The target is a LytTR family DNA-binding domain-containing protein from Spirosomataceae. The site is a patch of loops, strands and helices, much of it in the C-terminal part of the chain, and the binder is a nanobody.

Target sequence: MKITNNDPEESSLCRSISVHCVNSTISLSPPDITCMEGEGNYTYIYTYSGKKYLVPKTIKNLHTHLNNDDDFIRVHKSYLINTNHIVDYTDVDRTIKMAGGKEVYISRRKSKEINRKLSNVL

Starting nanobody: QVQLQESGGGLVQAGGSLRLSCAASGSTSNIYRMDWDRQAPGKQRELVATIIGSGSTPYADSVKGRFTISRDNAKNTVYLQMNSLKPEDTAVYYCNAHVRRGRGSLGRYWGQGTQVTVSS

Predicted starting complex, target first:
């Protein structure tokens, strides 16, 4: 068995990001992050275990803190996903199921562009 | 088509160790991710450990520090080393493979499961 990485360059550089929650600062490793969901001026960060963290940062800001890691793709104005954590995907329903149980939706307006991007990494 | 065969389950005393194996056969070159899940009686299946093509190995919080996922590409086998076992680890453990089918399509294949029972 060979588990293949879609990106031939090293994408597994372990770089924790610090996030400031209401009561604490936590360190999240990018491989543990499955997706992000925008909520007004806040973002939920979902993790592998199904936990979520509400942070006072936009998705754009958080993606910049991840050095715009190509494993993370913006599929909707409200959703950024880690493609390594996609567990099911169908273009018919425009839904993506993420590890940890979260379902996200692909922008209807941009679905052709996003499906092309997903085809390139999946 | 991927076929998965789990082994290594059994009965063990609390504090003990077991090593689960998941041997993959068939069209294994398109596997990009392997998971171990578990399901205890009357509970929902939960994700336990994953190995991703980048080499990253995330774990459920309940098993971090006790369980280690690893792979042997020559044998097409993924392992789950389970140390410091607790009665709450009692479950059927399932291996599953995530496979690229092309054009953004994904497949998922499951093993039959192997029972792990941890006695107090």

Structures and outcomes alike come from prediction rather than measurement, so real binding may differ. Numbering is sequential along each chain, not by an antibody scheme. Every substitution is made in the parent, the best nanobody so far.

Q: Arg100, in the binder's CDR3, rests against target Leu122. What does p.Arg100Asp do?

A: The design is predicted to bind much worse, and has no reliable pose. Aspartate is shorter and oppositely charged, so it may be unable to cover the leucine as arginine does.

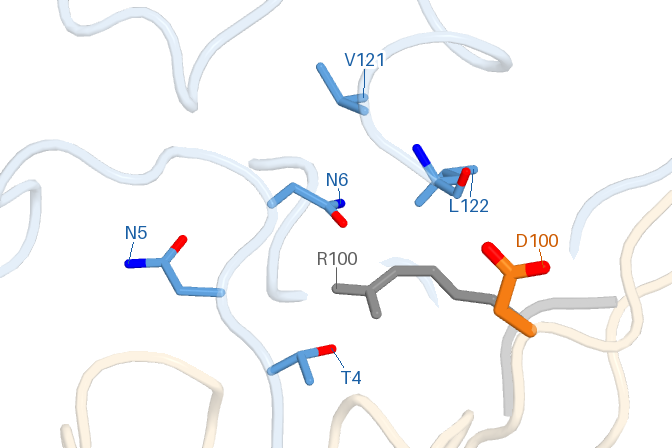
The p.Arg100Asp variant laid onto the parent's pose near target Val121 and Leu122, with the old side chain gray, the new one orange and target residues blue. The close-ups each come from a single predicted structure, whose polar contacts are dashed; the discussion ignores those that don't recur across predictions.

Q: Ile52 in CDR2 packs against target Asn84. How does p.Ile52Val, one carbon smaller, fare?

A: A much weaker binder is expected, with no dependable placement on the target. Perhaps this parent needs that small amount of packing, but the contacts do not explain so large a loss.

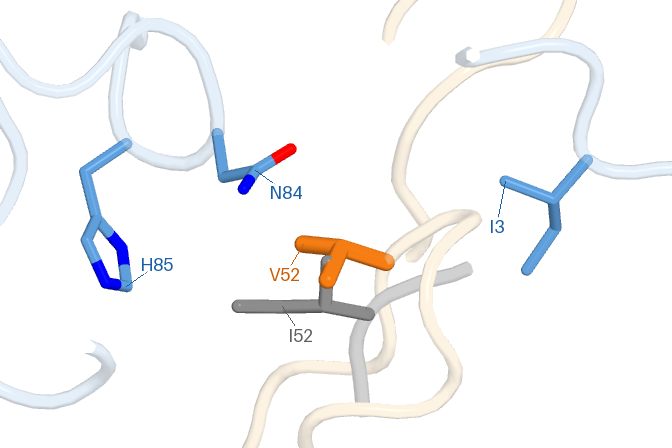
Close-up of p.Ile52Val with target Ile3, Asn84 and His85.

Q: Pro58 in CDR2 lies against target Tyr48. What follows from p.Pro58Arg?

A: This design is predicted to bind far worse, and the model cannot dock it with confidence. A compact, rigid proline probably suits the aromatic ring better than a long, charged chain.

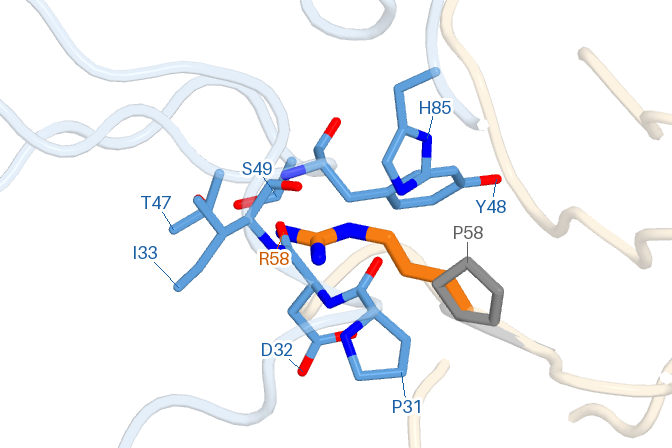
The p.Pro58Arg variant laid onto the parent's pose near target Tyr48, Ser49 and His85.

Q: Tyr32 in CDR1 hydrogen-bonds to the backbone of target Ile86. What is the effect of p.Tyr32Arg?

A: The design is expected to be a much stronger binder and becomes the parent. Arg32 keeps the bond to Ile86. Elsewhere, binder Asp61 gains a backbone hydrogen bond with target Ser49, binder Gly104 pairs backbone to backbone with target Asp91, and binder Leu106 meets target Val87. Arginine's flexible hydrogen-bond donor may hold the target backbone while letting the rest of the interface settle.

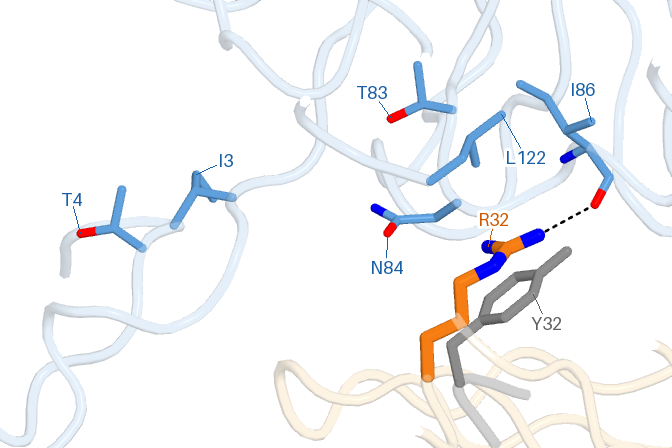
Close-up of p.Tyr32Arg with target Thr83, Asn84 and Ile86.

Q: With Arg32 in place, what happens when p.Ile52Phe changes the CDR2 side chain touching target Asn84?

A: It is predicted to bind much worse, and no trustworthy pose emerges. The ring may be too bulky for the space.

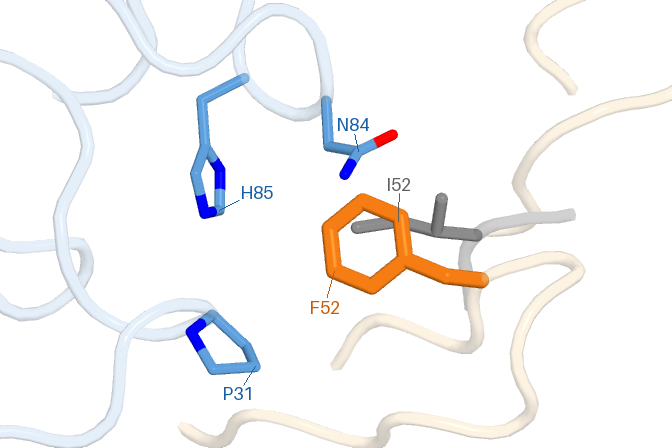
Close-up of p.Ile52Phe with target Pro31, Asn84 and His85.

Q: His98 in CDR3 leans on target Val87. How does p.His98Asn compare?

A: Predicted binding is about the same, and the parent stays. Asn98 hydrogen-bonds to the Val87 backbone and binder Arg32 gains a bond to the backbone of target Thr83, but binder Leu106 leaves target Val87 and Asp88. The gains and losses plausibly cancel.

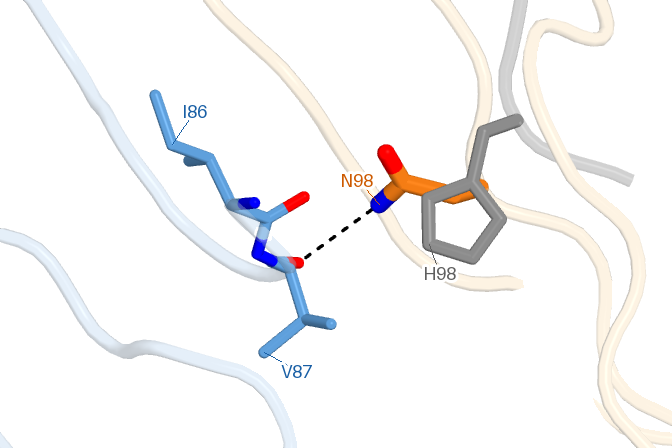
Close-up of p.His98Asn with target Ile86 and Val87.

Q: Arg33 in CDR1 hydrogen-bonds to target His85 and the backbone of target Asn84. What does p.Arg33His do?

A: The expected result is a far weaker binder whose position is uncertain. Histidine probably lacks the reach and the spread of donors to bridge these partners.

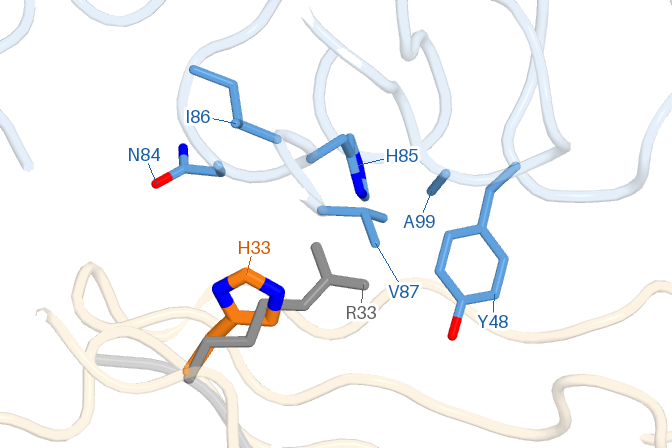
Close-up of p.Arg33His with target Tyr48, Asn84 and His85.

Q: Gly104 in CDR3 makes a backbone-to-backbone hydrogen bond with target Asp91. What comes of p.Gly104Leu?

A: This design is predicted to bind better and is carried forward as the parent. The pose shifts, and Leu104 trades the Asp91 bond for packing against target Tyr89, Asn115, Leu118 and Ser119. Binder Arg32 also bonds to the backbone of target Thr83, while binder Leu106 loses touch with target Ile86 and Val87. Burying a nonpolar side chain between the target's strand and helix likely outweighs the losses.

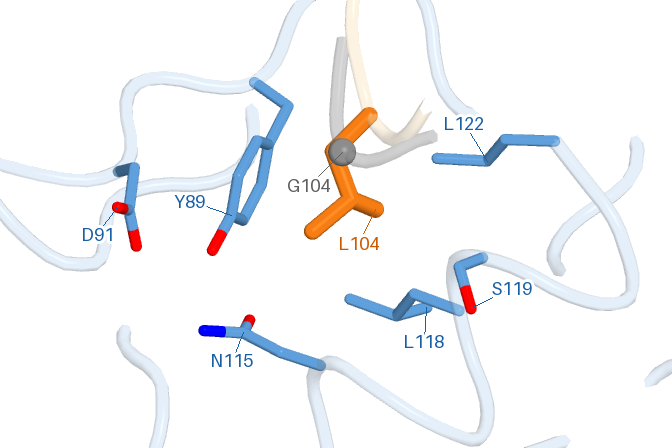
Close-up of p.Gly104Leu with target Tyr89, Asp91, Asn115, Leu118 and Ser119.

Q: In the parent carrying Arg32 and Leu104, Arg33 still bonds to target Asn84 and His85. How does p.Arg33His fare here?

A: Again it is predicted to bind much worse. His33 keeps the Asn84 backbone bond but misses His85. Binder Arg108 gains contact with target Val87, but binder Asp61 loses its backbone bond with target Ser49, and binder Leu106 leaves target Asp88. The His85 bond may help seat the wider interface.

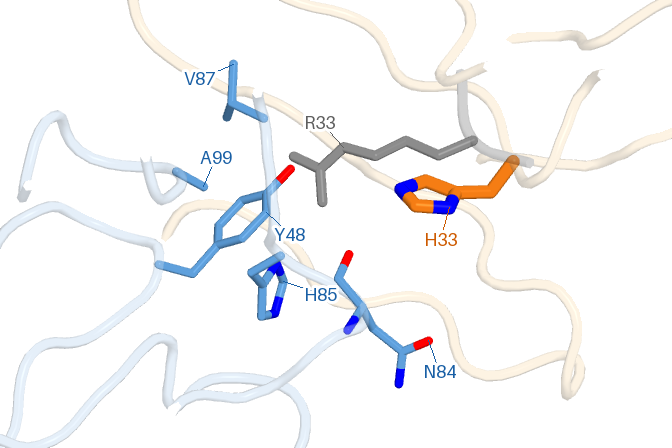
Close-up of p.Arg33His with target Asn84, His85 and Val87.

Q: Ser54 in CDR2 has no consistent contact with the target. What does p.Ser54Asn change?

A: The design is expected to bind about as well as the parent, which is kept. Asn54 only grazes target Asp71 and Asn84, presumably too lightly to matter.

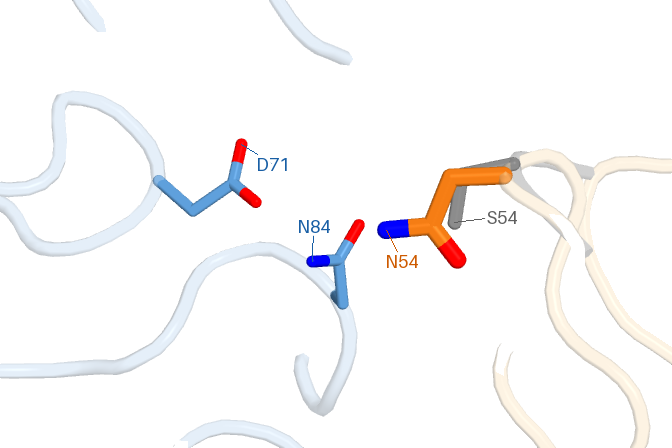
Close-up of p.Ser54Asn with target Asp71 and Asn84.

Q: Ile52 still sits against target Asn84. What does p.Ile52Val do alongside Arg32 and Leu104?

A: Predicted binding is essentially unchanged, so Ile52 stays. Val52 keeps the Asn84 contact, and binder Arg100 gains a bond to the backbone of target Ser119. The same substitution was very costly in the starting design, which suggests that a better anchored interface can absorb a small loss of packing.

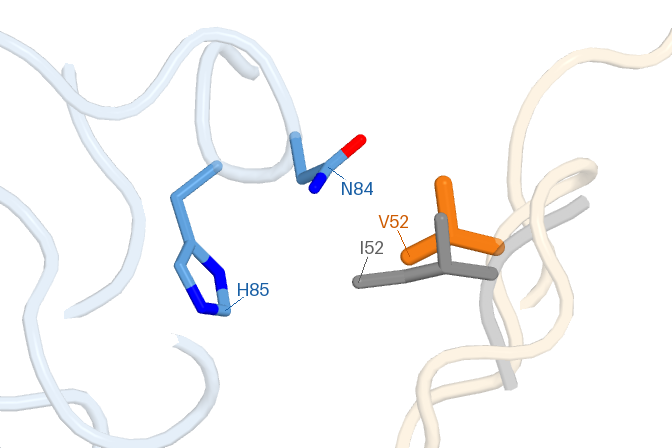
Close-up of p.Ile52Val with target Asn84 and His85.

Q: In this same parent, what if p.Ile52Phe replaces the isoleucine beside target Asn84?

A: A much weaker binder is expected. Phe52 presses on target Asn84 and His85, the pose moves, and binder Arg33 loses its bond to His85. The ring seems to crowd that neighboring interaction.

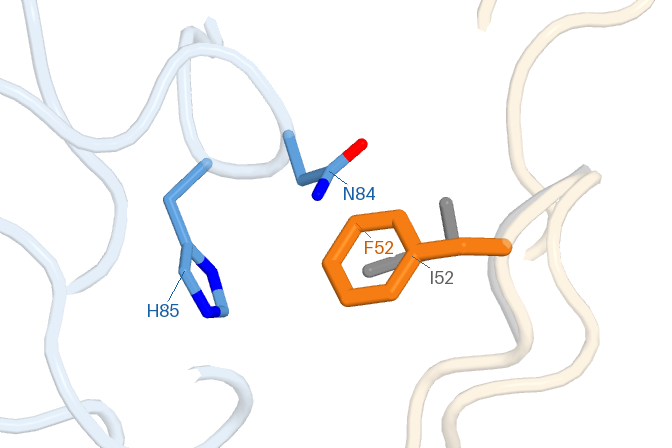
Close-up of p.Ile52Phe with target Asn84 and His85.

Q: How does p.Arg33Tyr fare at the CDR1 position that bonds to target His85 and the Asn84 backbone?

A: It is predicted to bind far worse, without a convincing pose. Like histidine, tyrosine offers a rigid ring that probably cannot reproduce arginine's hydrogen bonds.

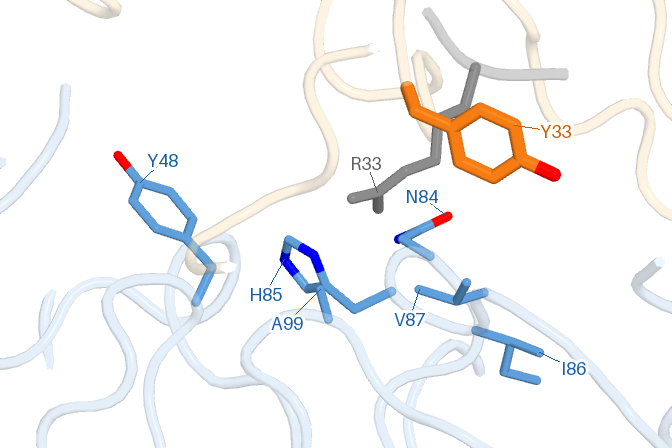
Close-up of p.Arg33Tyr with target Tyr48, Asn84 and His85.

Q: Leu106 in CDR3 rests on target Asp88. What is the result of p.Leu106Met?

A: The design is expected to be a weaker binder. Met106 gives up Asp88 and merely brushes target Ile86 and Leu122, although binder Arg32 gains a bond to the backbone of target Val121. Branched leucine may fit this surface more snugly than flexible methionine.

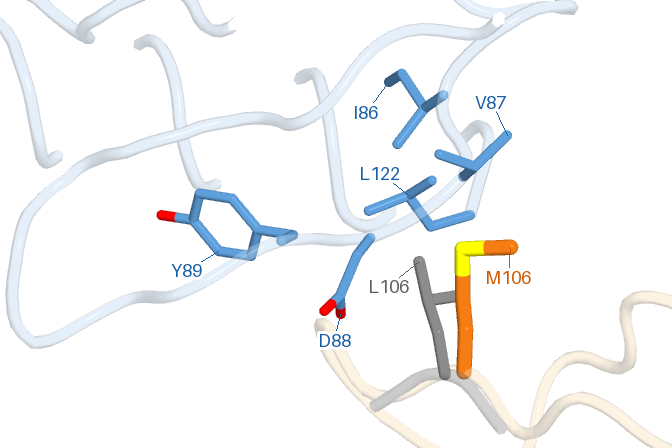
Close-up of p.Leu106Met with target Ile86, Asp88 and Leu122.

Q: Thr50 in CDR2 packs against target Tyr48 and hydrogen-bonds to it through backbone and side chain. What does p.Thr50Met do?

A: It is predicted to bind much worse, and no reliable complex is found. Methionine removes the hydroxyl and adds length, either of which could spoil this close fit.

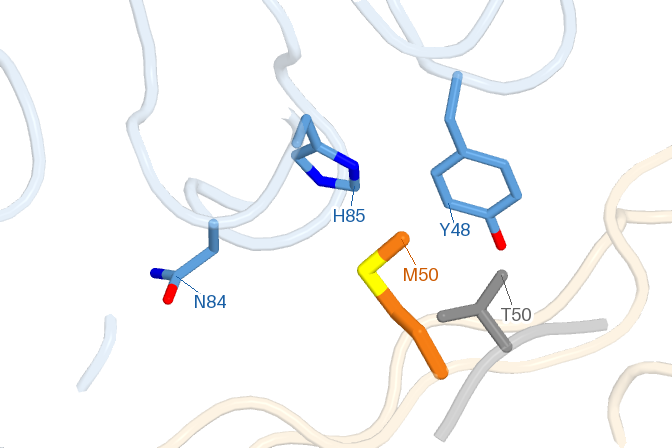
Close-up of p.Thr50Met with target Tyr48, Asn84 and His85.

Q: Arg32 in CDR1 bonds to the backbones of target Thr83 and Ile86. What follows from p.Arg32Ile?

A: The prediction is a far weaker binder, in a shifted pose. Ile32 lies against target Asn120 and Val121, and binder Ile31 and Met34 engage target Leu122. Binder Arg100 loses Leu122, and binder Leu104 loses target Leu118 and Ser119. Isoleucine's side chain cannot donate hydrogen bonds, which likely releases CDR1 from its anchor and disturbs CDR3 too.

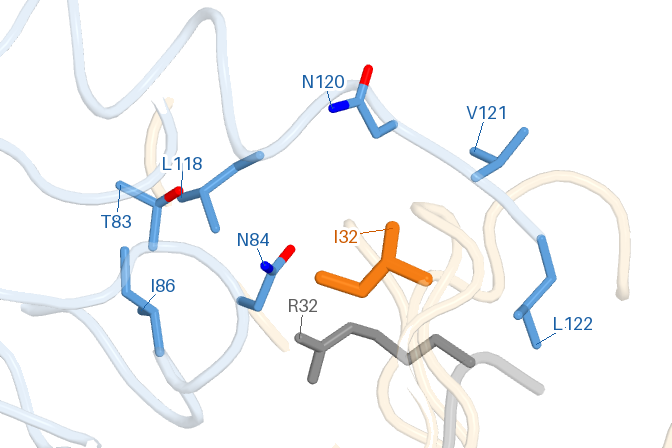
Close-up of p.Arg32Ile with target Thr83, Ile86, Asn120 and Val121.

The best design overall carries p.Tyr32Arg and p.Gly104Leu. It is predicted to bind much better than the starting nanobody, with a confidently modelled interface.

Final nanobody: QVQLQESGGGLVQAGGSLRLSCAASGSTSNIRRMDWDRQAPGKQRELVATIIGSGSTPYADSVKGRFTISRDNAKNTVYLQMNSLKPEDTAVYYCNAHVRRGRLSLGRYWGQGTQVTVSS

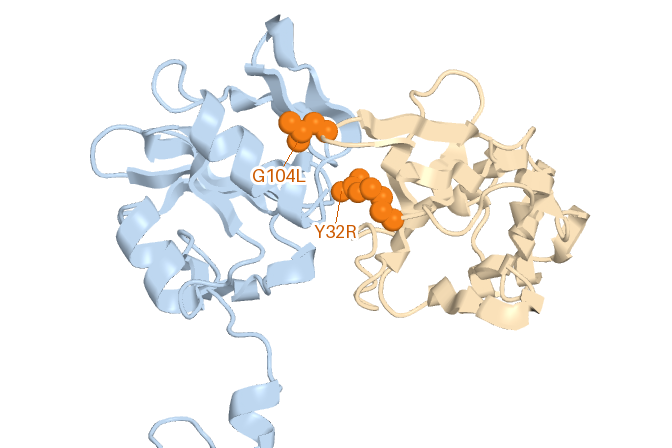
The final complex, with the target pale blue, the binder pale orange and the side chains that differ from the start as orange spheres.

Against this target, the predictions favor long hydrogen-bond donors facing the loop from Thr83 to Ile86, supplied by arginines at binder positions 32 and 33. Around target Tyr48 they favor compact side chains, binder Thr50 with its hydroxyl and Pro58. Binder position 52 suits a branched aliphatic residue against target Asn84, with isoleucine more dependable than valine.

In CDR3, the predictions favor leucine at 104 between target Tyr89 and the helix bearing Leu118, leucine at 106 on target Asp88, and arginine at 100 over target Leu122. Binder positions 54 and 98 tolerate asparagine. The modelled interface also has salt bridges, not probed by substitution, from binder Asp61 to target Lys51 and from binder Lys64 to target Asp32.

On the binder, the predictions argue against isoleucine at 32, rings at 33 or 52, methionine at 50 or 106, arginine at 58 and aspartate at 100.